The target is a C-type lectin domain-containing protein from the pikeperch, Sander lucioperca, and the binder is a minibinder of 63 residues. Every structure and every effect on binding described here comes from computation; none has been measured in a laboratory.

Target sequence: MLFTYTILSCFTSFCKLPLDSLFLSALLPLSLGFSRKYQYVNLLKTWKEAQSYCRENFADMATIETVEDGASVRKILLQSTYTWTWIGLYLDLRGWKWSDQSKASFRMWMSGEPNGGAGEPCAVGSVNGWNDVRCIDKRPFICSG

Starting design: QKVTAGMTSDELRDVVAEVYDRLVAAGKKTEADKLKDAMIFNTSDKEDKDALRQKLKKMLKSQ

The predicted pose of the binder on its target:
Amino acid sequence: MLFTYTILSCFTSFCKLPLDSLFLSALLPLSLGFSRKYQYVNLLKTWKEAQSYCRENFADMATIETVEDGASVRKILLQSTYTWTWIGLYLDLRGWKWSDQSKASFRMWMSGEPNGGAGEPCAVGSVNGWNDVRCIDKRPFICSG
Amino acid sequence: QKVTAGMTSDELRDVVAEVYDRLVAAGKKTEADKLKDAMIFNTSDKEDKDALRQKLKKMLKSQ
């Protein structure tokens, strides 16, 4: 969760070994590895069908834990033609939760959202933020992993 | 039986949460998870909500 801080301080301790690109290359992906890889999937599925697809073909539906994750997803959505795209957030019994069970509390709700309560228990993203909607509508989606 | 009839989605979630906790406490987590998933993902129209309400009625009676 706070691992991005560690990247900036890697410089001396782990780089005491030769500072050639082999060791830095091996450490840099590990140290910088908190940007998630996202894939836009232009198939129309319900939220639950999208989750199954992502779990079968990737790791899970998109989890957005940080501002940097949000920026990565926004870039994907800007390159896609449509706005309302499933992300891995849903309203569980006691609050909004990520499909992959991440405990991250970062949120990018549009102003006034979420507003549908348990009647709109699934989240979509757009370049302008997130909205709560019905889970049975068929939409494109973003997988992670 | 008609206890769940006419419930809002928020009221239904509150009832499901209570039943969920009882099922987990009884060691029936798989059944609890199925109930939760049905409530969240399958109750977007009236028929799905009515079916869930009837299932809840049966579960509350069958102890």

In the starting design, the binder's first two helices carry the modelled interface, and its third helix makes no listed contact. On helix 1, S9, R13, A17 and Y20 lie against the target's L93 and A118, D10 hydrogen-bonds to the backbone of A118, and D21 forms a salt bridge with R94. On helix 2, K36 pairs with D92 and also touches L93, D37 pairs with K48, and I40 rests on Y90 and P121. F41 has the broadest contact, meeting W47, K48, Y90, C122 and C135. In the loop that follows, S44 reaches I136. This design is the first baseline.

Trial 1 makes the substitution I40W on helix 2, and it is predicted to be strongly damaging. In the baseline, I40 sits against the target's Y90 and P121; with W40, the model cannot place the binder reliably, so no new contacts can be read. Tryptophan is much larger than isoleucine, and the likely inference is that this spot has no room for the extra bulk. The baseline is unchanged.

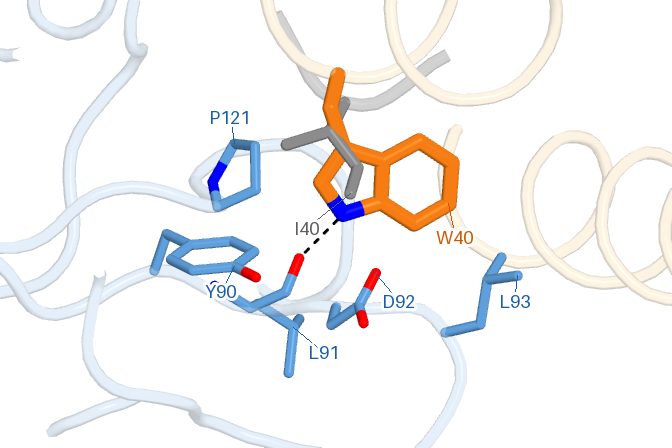
I40W in close-up, with the old side chain in gray, the new one in orange and the target's Y90, L91, D92, L93 and P121 in blue. Throughout, dashed lines are the polar contacts of just the one model drawn; a bond that most other predictions lack is treated as absent in the text.

Trial 2 tests D37Y, also on helix 2, and the predicted effect is neutral. D37 forms a salt bridge with the target's K48, whereas Y37 has only a slight contact with Y90. Losing a charge pair without a clear penalty suggests that this pair adds little to the predicted binding. The substitution is not carried forward.

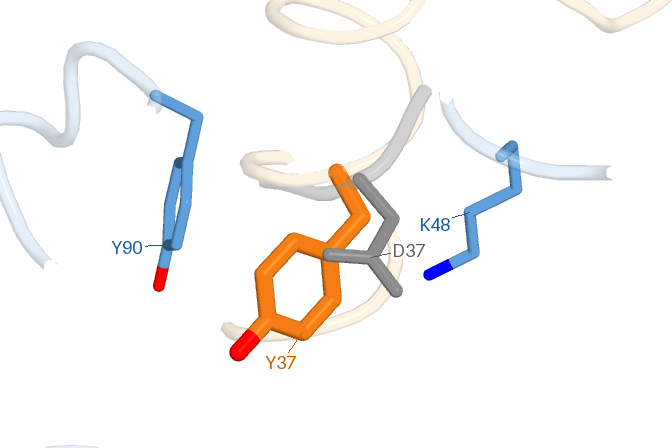
D37Y, shown with the target's K48 and Y90.

Trial 3 combines R13A on helix 1 with I40Y on helix 2. The pair is much less likely to bind, by the model. R13 lies along L93 and A118, and I40 along Y90 and P121; after the change neither contact can be traced with any confidence. Both side chains change size considerably, one shrinking and the other growing, but the trial cannot say which matters more. The starting design remains the baseline.

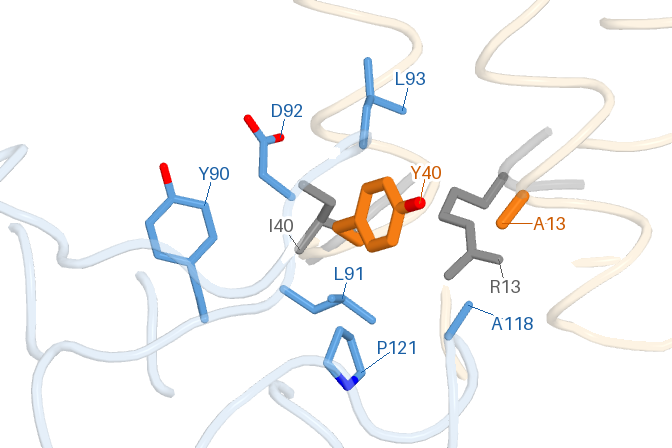
R13A and I40Y, with the target's Y90, L91, D92, L93, A118 and P121.

Trial 4 brings together R13L, Y20R and I40L, a combination predicted to be severely damaging. In the baseline, R13 and Y20 both cover the target's L93, and I40 covers Y90 and P121. The variant has no dependable placement. Leucine is close to isoleucine in size and polarity, so I40L is not an obvious culprit, but the three effects cannot be separated. The baseline stands.

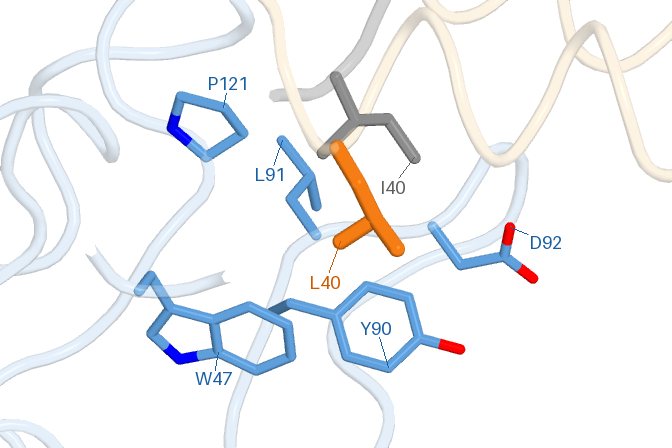
I40L, with the target's W47, Y90, L91, D92 and P121.

Trial 5 is the single substitution F41D on helix 2, and its predicted effect is strongly negative. F41 is the side chain that meets W47, K48, Y90, C122 and C135; with D41, the predicted placement is lost. A small, charged aspartate cannot replace the broad nonpolar surface of phenylalanine, which probably explains the result. F41 stays in the baseline.

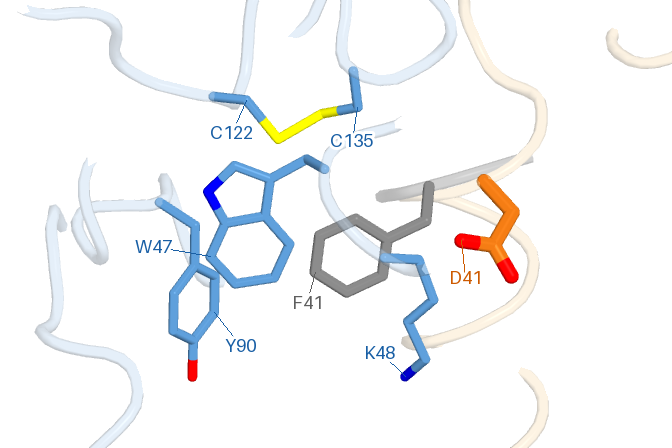
F41D, with the target's W47, K48, Y90, C122 and C135.

Trial 6 changes two neighbors at once, I40M and F41I, and is again far less likely to bind, by the model. The old residues together cover Y90, P121, W47, K48, C122 and C135, and the new pair gives no trustworthy arrangement. Both replacements are still nonpolar, so greasiness alone does not seem to be enough here; F41I also removes an aromatic ring, though its share of the loss is unresolved. The baseline is kept.

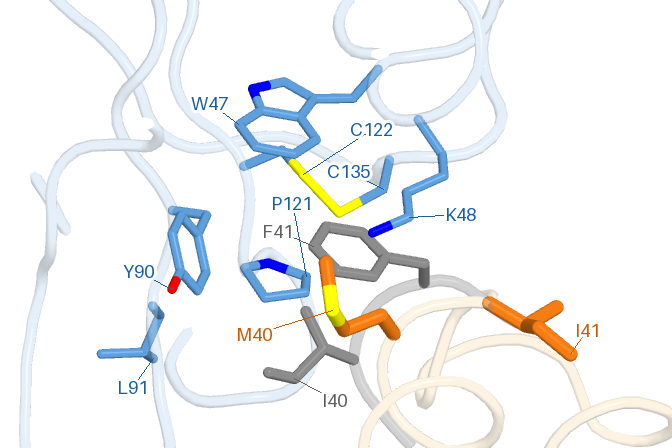
I40M and F41I, with the variant laid onto the earlier design's pose beside the target's W47, K48, Y90, L91, P121, C122 and C135.

Trial 7 joins S9L and V16M on helix 1 to K36A on helix 2, and it is predicted to be strongly damaging. S9 touches A118, V16 only grazes L93, and K36 both pairs with D92 and leans on L93. No firm pose survives the change. K36A removes a positive charge that faces an acidic target residue, a plausible part of the loss, but the other two edits may contribute as much. The starting design is still the baseline.

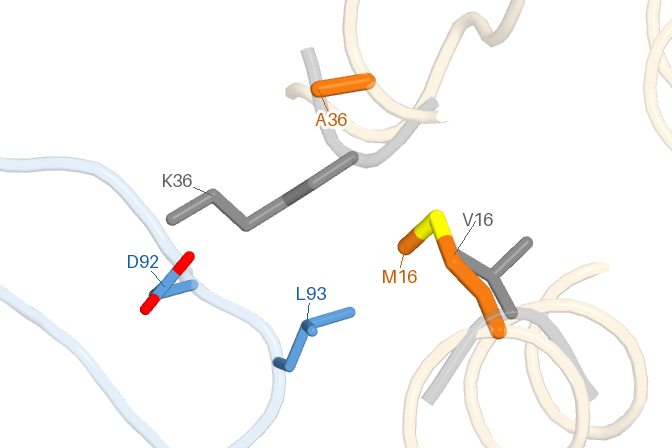
V16M and K36A, with the variant laid onto the earlier design's pose beside the target's D92 and L93.

Trial 8 pairs A17L on helix 1 with M39F on helix 2, and this pair is predicted to be advantageous. A17 touches only L93, while L17 reaches both L93 and R94. M39 has scant contact with L93, while F39 rests on L93 and A118. V16 now also sits against L93, and I40 gains contact with D92. The larger nonpolar side chains probably cover L93 better, although the trial does not divide the benefit between them. Both substitutions enter the new baseline.

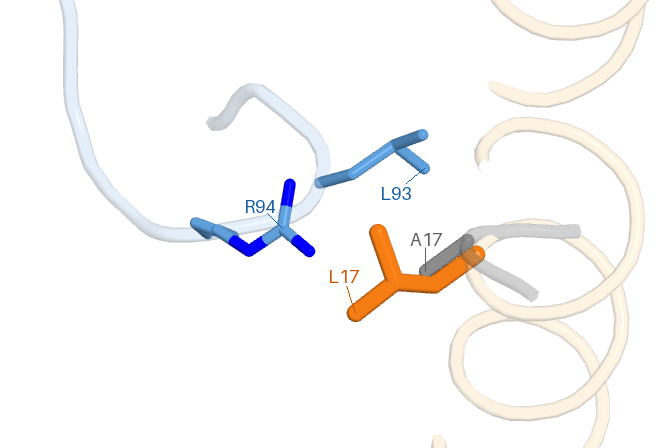
A17L, with the target's L93 and R94.

Trial 9 applies A38D, F41K and E47A to that baseline, and the predicted effect is strongly negative. Neither A38 nor E47 has a steady contact with the target, so the only known contacts at stake are those of F41 with W47, K48, Y90, C122 and C135. The model finds no secure placement for the variant. Putting a positive lysine near the target's own K48 is a likely problem, though the companion edits are not excluded. The baseline from trial 8 continues.

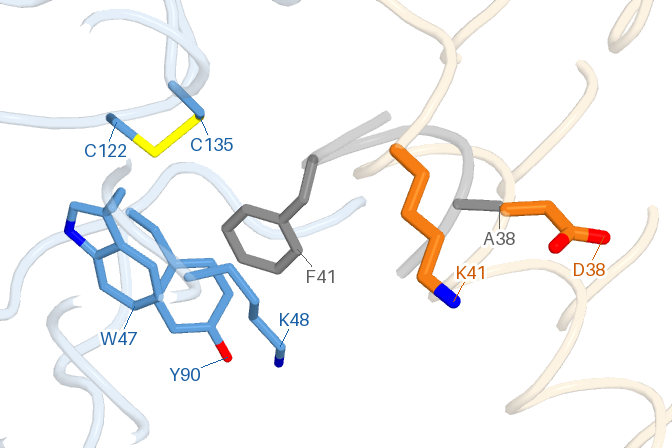
A38D and F41K, with the variant laid onto the earlier design's pose beside the target's W47, K48, Y90, C122 and C135.

Trial 10 makes one substitution, S44Y, in the loop after helix 2. It is more likely to bind, by the model. Both S44 and Y44 contact the target's I136, so the list of contacts does not itself account for the gain; tyrosine's larger, aromatic side chain may simply cover I136 more fully. Y44 joins L17 and F39 in the baseline.

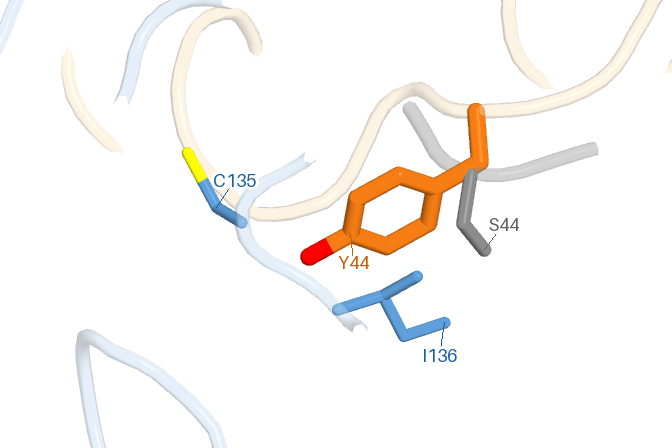
S44Y, with the target's C135 and I136.

Trial 11 combines V16I and D21E on helix 1 with F41T on helix 2, and is predicted to be severely damaging. V16 touches L93, D21 pairs with R94, and F41 holds its wide nonpolar contact. None of these can be followed into the variant, whose placement is uncertain. V16I and D21E are mild changes that keep the character of the side chain, while F41T swaps a large aromatic for a small polar residue, so F41T is the likelier cause, without proof. The baseline does not move.

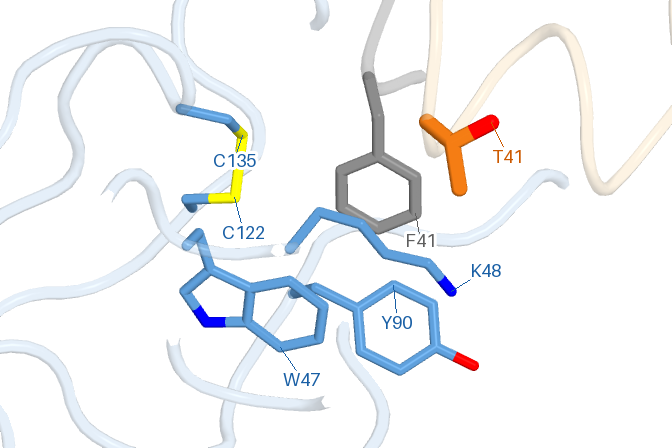
F41T, with the target's W47, K48, Y90, C122 and C135.

Trial 12 tests K36E on helix 2 with M59L on helix 3, and the two together are predicted to be tolerated, with essentially no change. K36 pairs with D92 and touches L93; E36 keeps the contact with L93 but sets a negative charge near the negative D92. Residue 59 has no steady target contact before or after. That a reversed charge costs so little is not explained by the contacts. Neither substitution is carried forward.

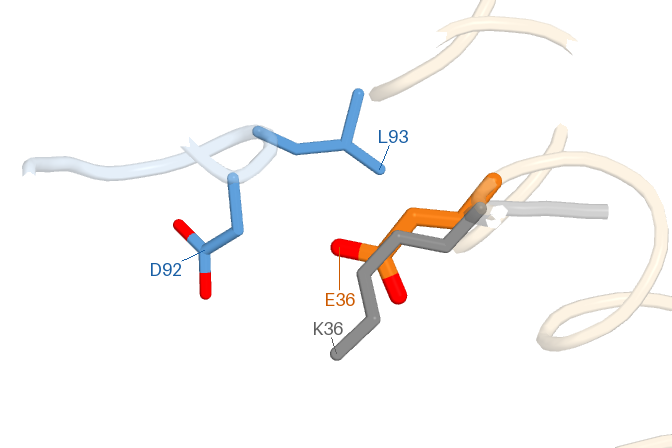
K36E, with the target's D92 and L93.

Trial 13 makes L17A and Y44S together, returning two positions to their starting residues while F39 stays. The pair is predicted to be damaging, plainly but not drastically. A17 keeps L93 and loses R94, and S44 still touches I136. Both side chains become smaller, which probably reduces the covered surface, but the share of each is unknown. L17 and Y44 remain in the baseline.

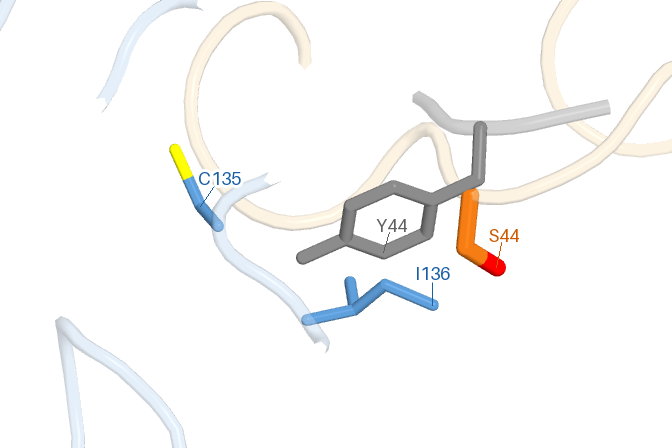
Y44S, with the target's C135 and I136.

Trial 14 combines V16S, K36E and Y44N, and the predicted effect is strongly negative. S16 still touches L93, N44 still touches I136, and E36 lies against D92 and L93 with its charge opposed to that of D92. Elsewhere, R13 gains contact with L91 and hydrogen bonds to the backbone of D92 and L93, while I40 loses P121 and F41 loses Y90 and C122. The weakened contacts of I40 and F41 may underlie the result, but no single edit can be blamed. The baseline persists.

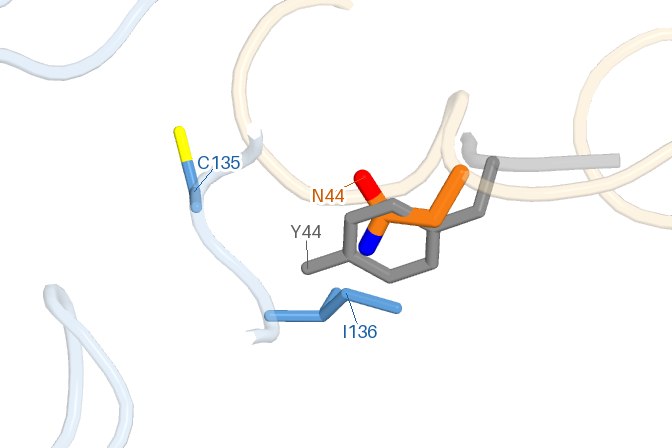
Y44N, with the target's C135 and I136.

Trial 15 pairs D37S with F41A on helix 2, and is much less likely to bind, by the model. D37 loses its salt bridge with K48, F41 loses all its contacts, and neither new residue has a steady one. The binder also shifts on the target: R13 gains L91 and the backbone of D92 and L93, while K36 loses D92, F39 loses A118 and I40 loses Y90. Alanine is too small to replace phenylalanine's broad surface, a reasonable explanation, though D37S changes as well. The baseline is retained.

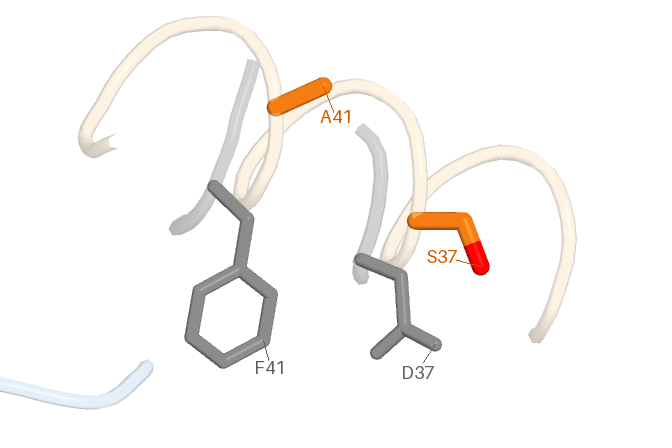
D37S and F41A, with the old binder laid onto the new pose, where no target residue is close enough to be drawn.

Trial 16 substitutes L17V, F39L and F41Y, a set predicted to be strongly damaging. In the baseline, L17 covers L93 and R94, F39 covers L93 and A118, and F41 fills its usual place; the variant's own contacts cannot be assigned. F41Y keeps the ring but adds a polar hydroxyl, which may suit these surroundings poorly. The smaller residues at 17 and 39 could equally be responsible. The baseline is the same as after trial 10.

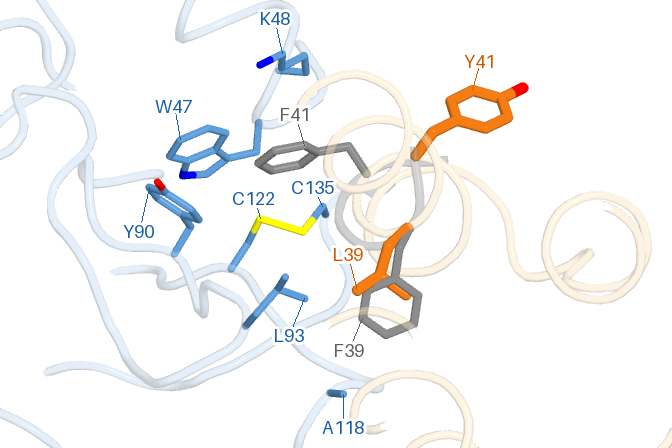
F39L and F41Y, with the variant laid onto the earlier design's pose beside the target's W47, K48, Y90, L93, A118, C122 and C135.

Trial 17 brings S9K on helix 1, A38Q on helix 2 and K61A on helix 3, and the combination is predicted to be advantageous. S9 merely touches A118, whereas K9 touches it and hydrogen-bonds to its backbone. Residues 38 and 61 have no steady target contact in either version. Y44 gains a hydrogen bond to the backbone of C135, while R13 and F39 lose A118. Lysine's longer, polar side chain offers a plausible reason for the gain, but the other edits are not ruled out. All three substitutions are accepted.

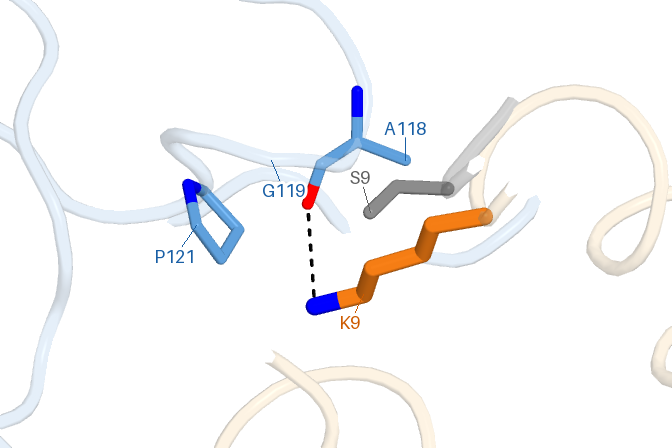
S9K, with the target's A118, G119 and P121.

The design from trial 17 is the overall best, predicted to be far better than the starting design, with a confidently modelled interface. It carries S9K, A17L, A38Q, M39F, S44Y and K61A.

Final design: QKVTAGMTKDELRDVVLEVYDRLVAAGKKTEADKLKDQFIFNTYDKEDKDALRQKLKKMLASQ

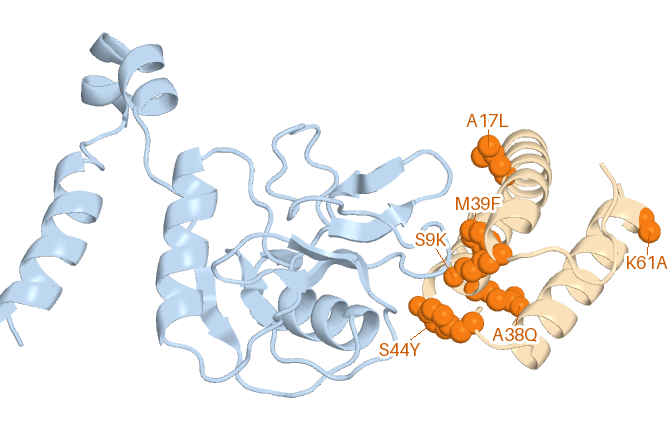
The whole final complex, with the target in pale blue, the binder in pale orange and the side chains that differ from the start as orange spheres.

For this target, the predictions favor a binder whose second helix presents phenylalanine at position 41 to W47, K48, Y90, C122 and C135. Every replacement tried there goes with a large predicted loss, and F41D shows it alone; the acidic, basic, small, branched and tyrosine versions all fail, most of them in company. Beside it, isoleucine at 40 is favored against Y90, D92 and P121. Tryptophan is disfavored there by itself, while the doubts about tyrosine, leucine and methionine rest on combined edits.

Around L93, the predictions favor nonpolar cover from V16, L17 and F39, with L17 also reaching R94, though the gain from L17 and F39 is seen only jointly. At the loop, a large aromatic at 44 is favored over serine against I136, and lysine at 9 is a promising but unisolated choice beside A118. The charge pairs deserve less confidence: D37 can become tyrosine at little predicted cost, and K36E is tolerated alongside M59L, yet other changes at both positions appear in failing combinations. What the predictions most clearly advise against is putting a charge in place of F41 or excess bulk in place of I40.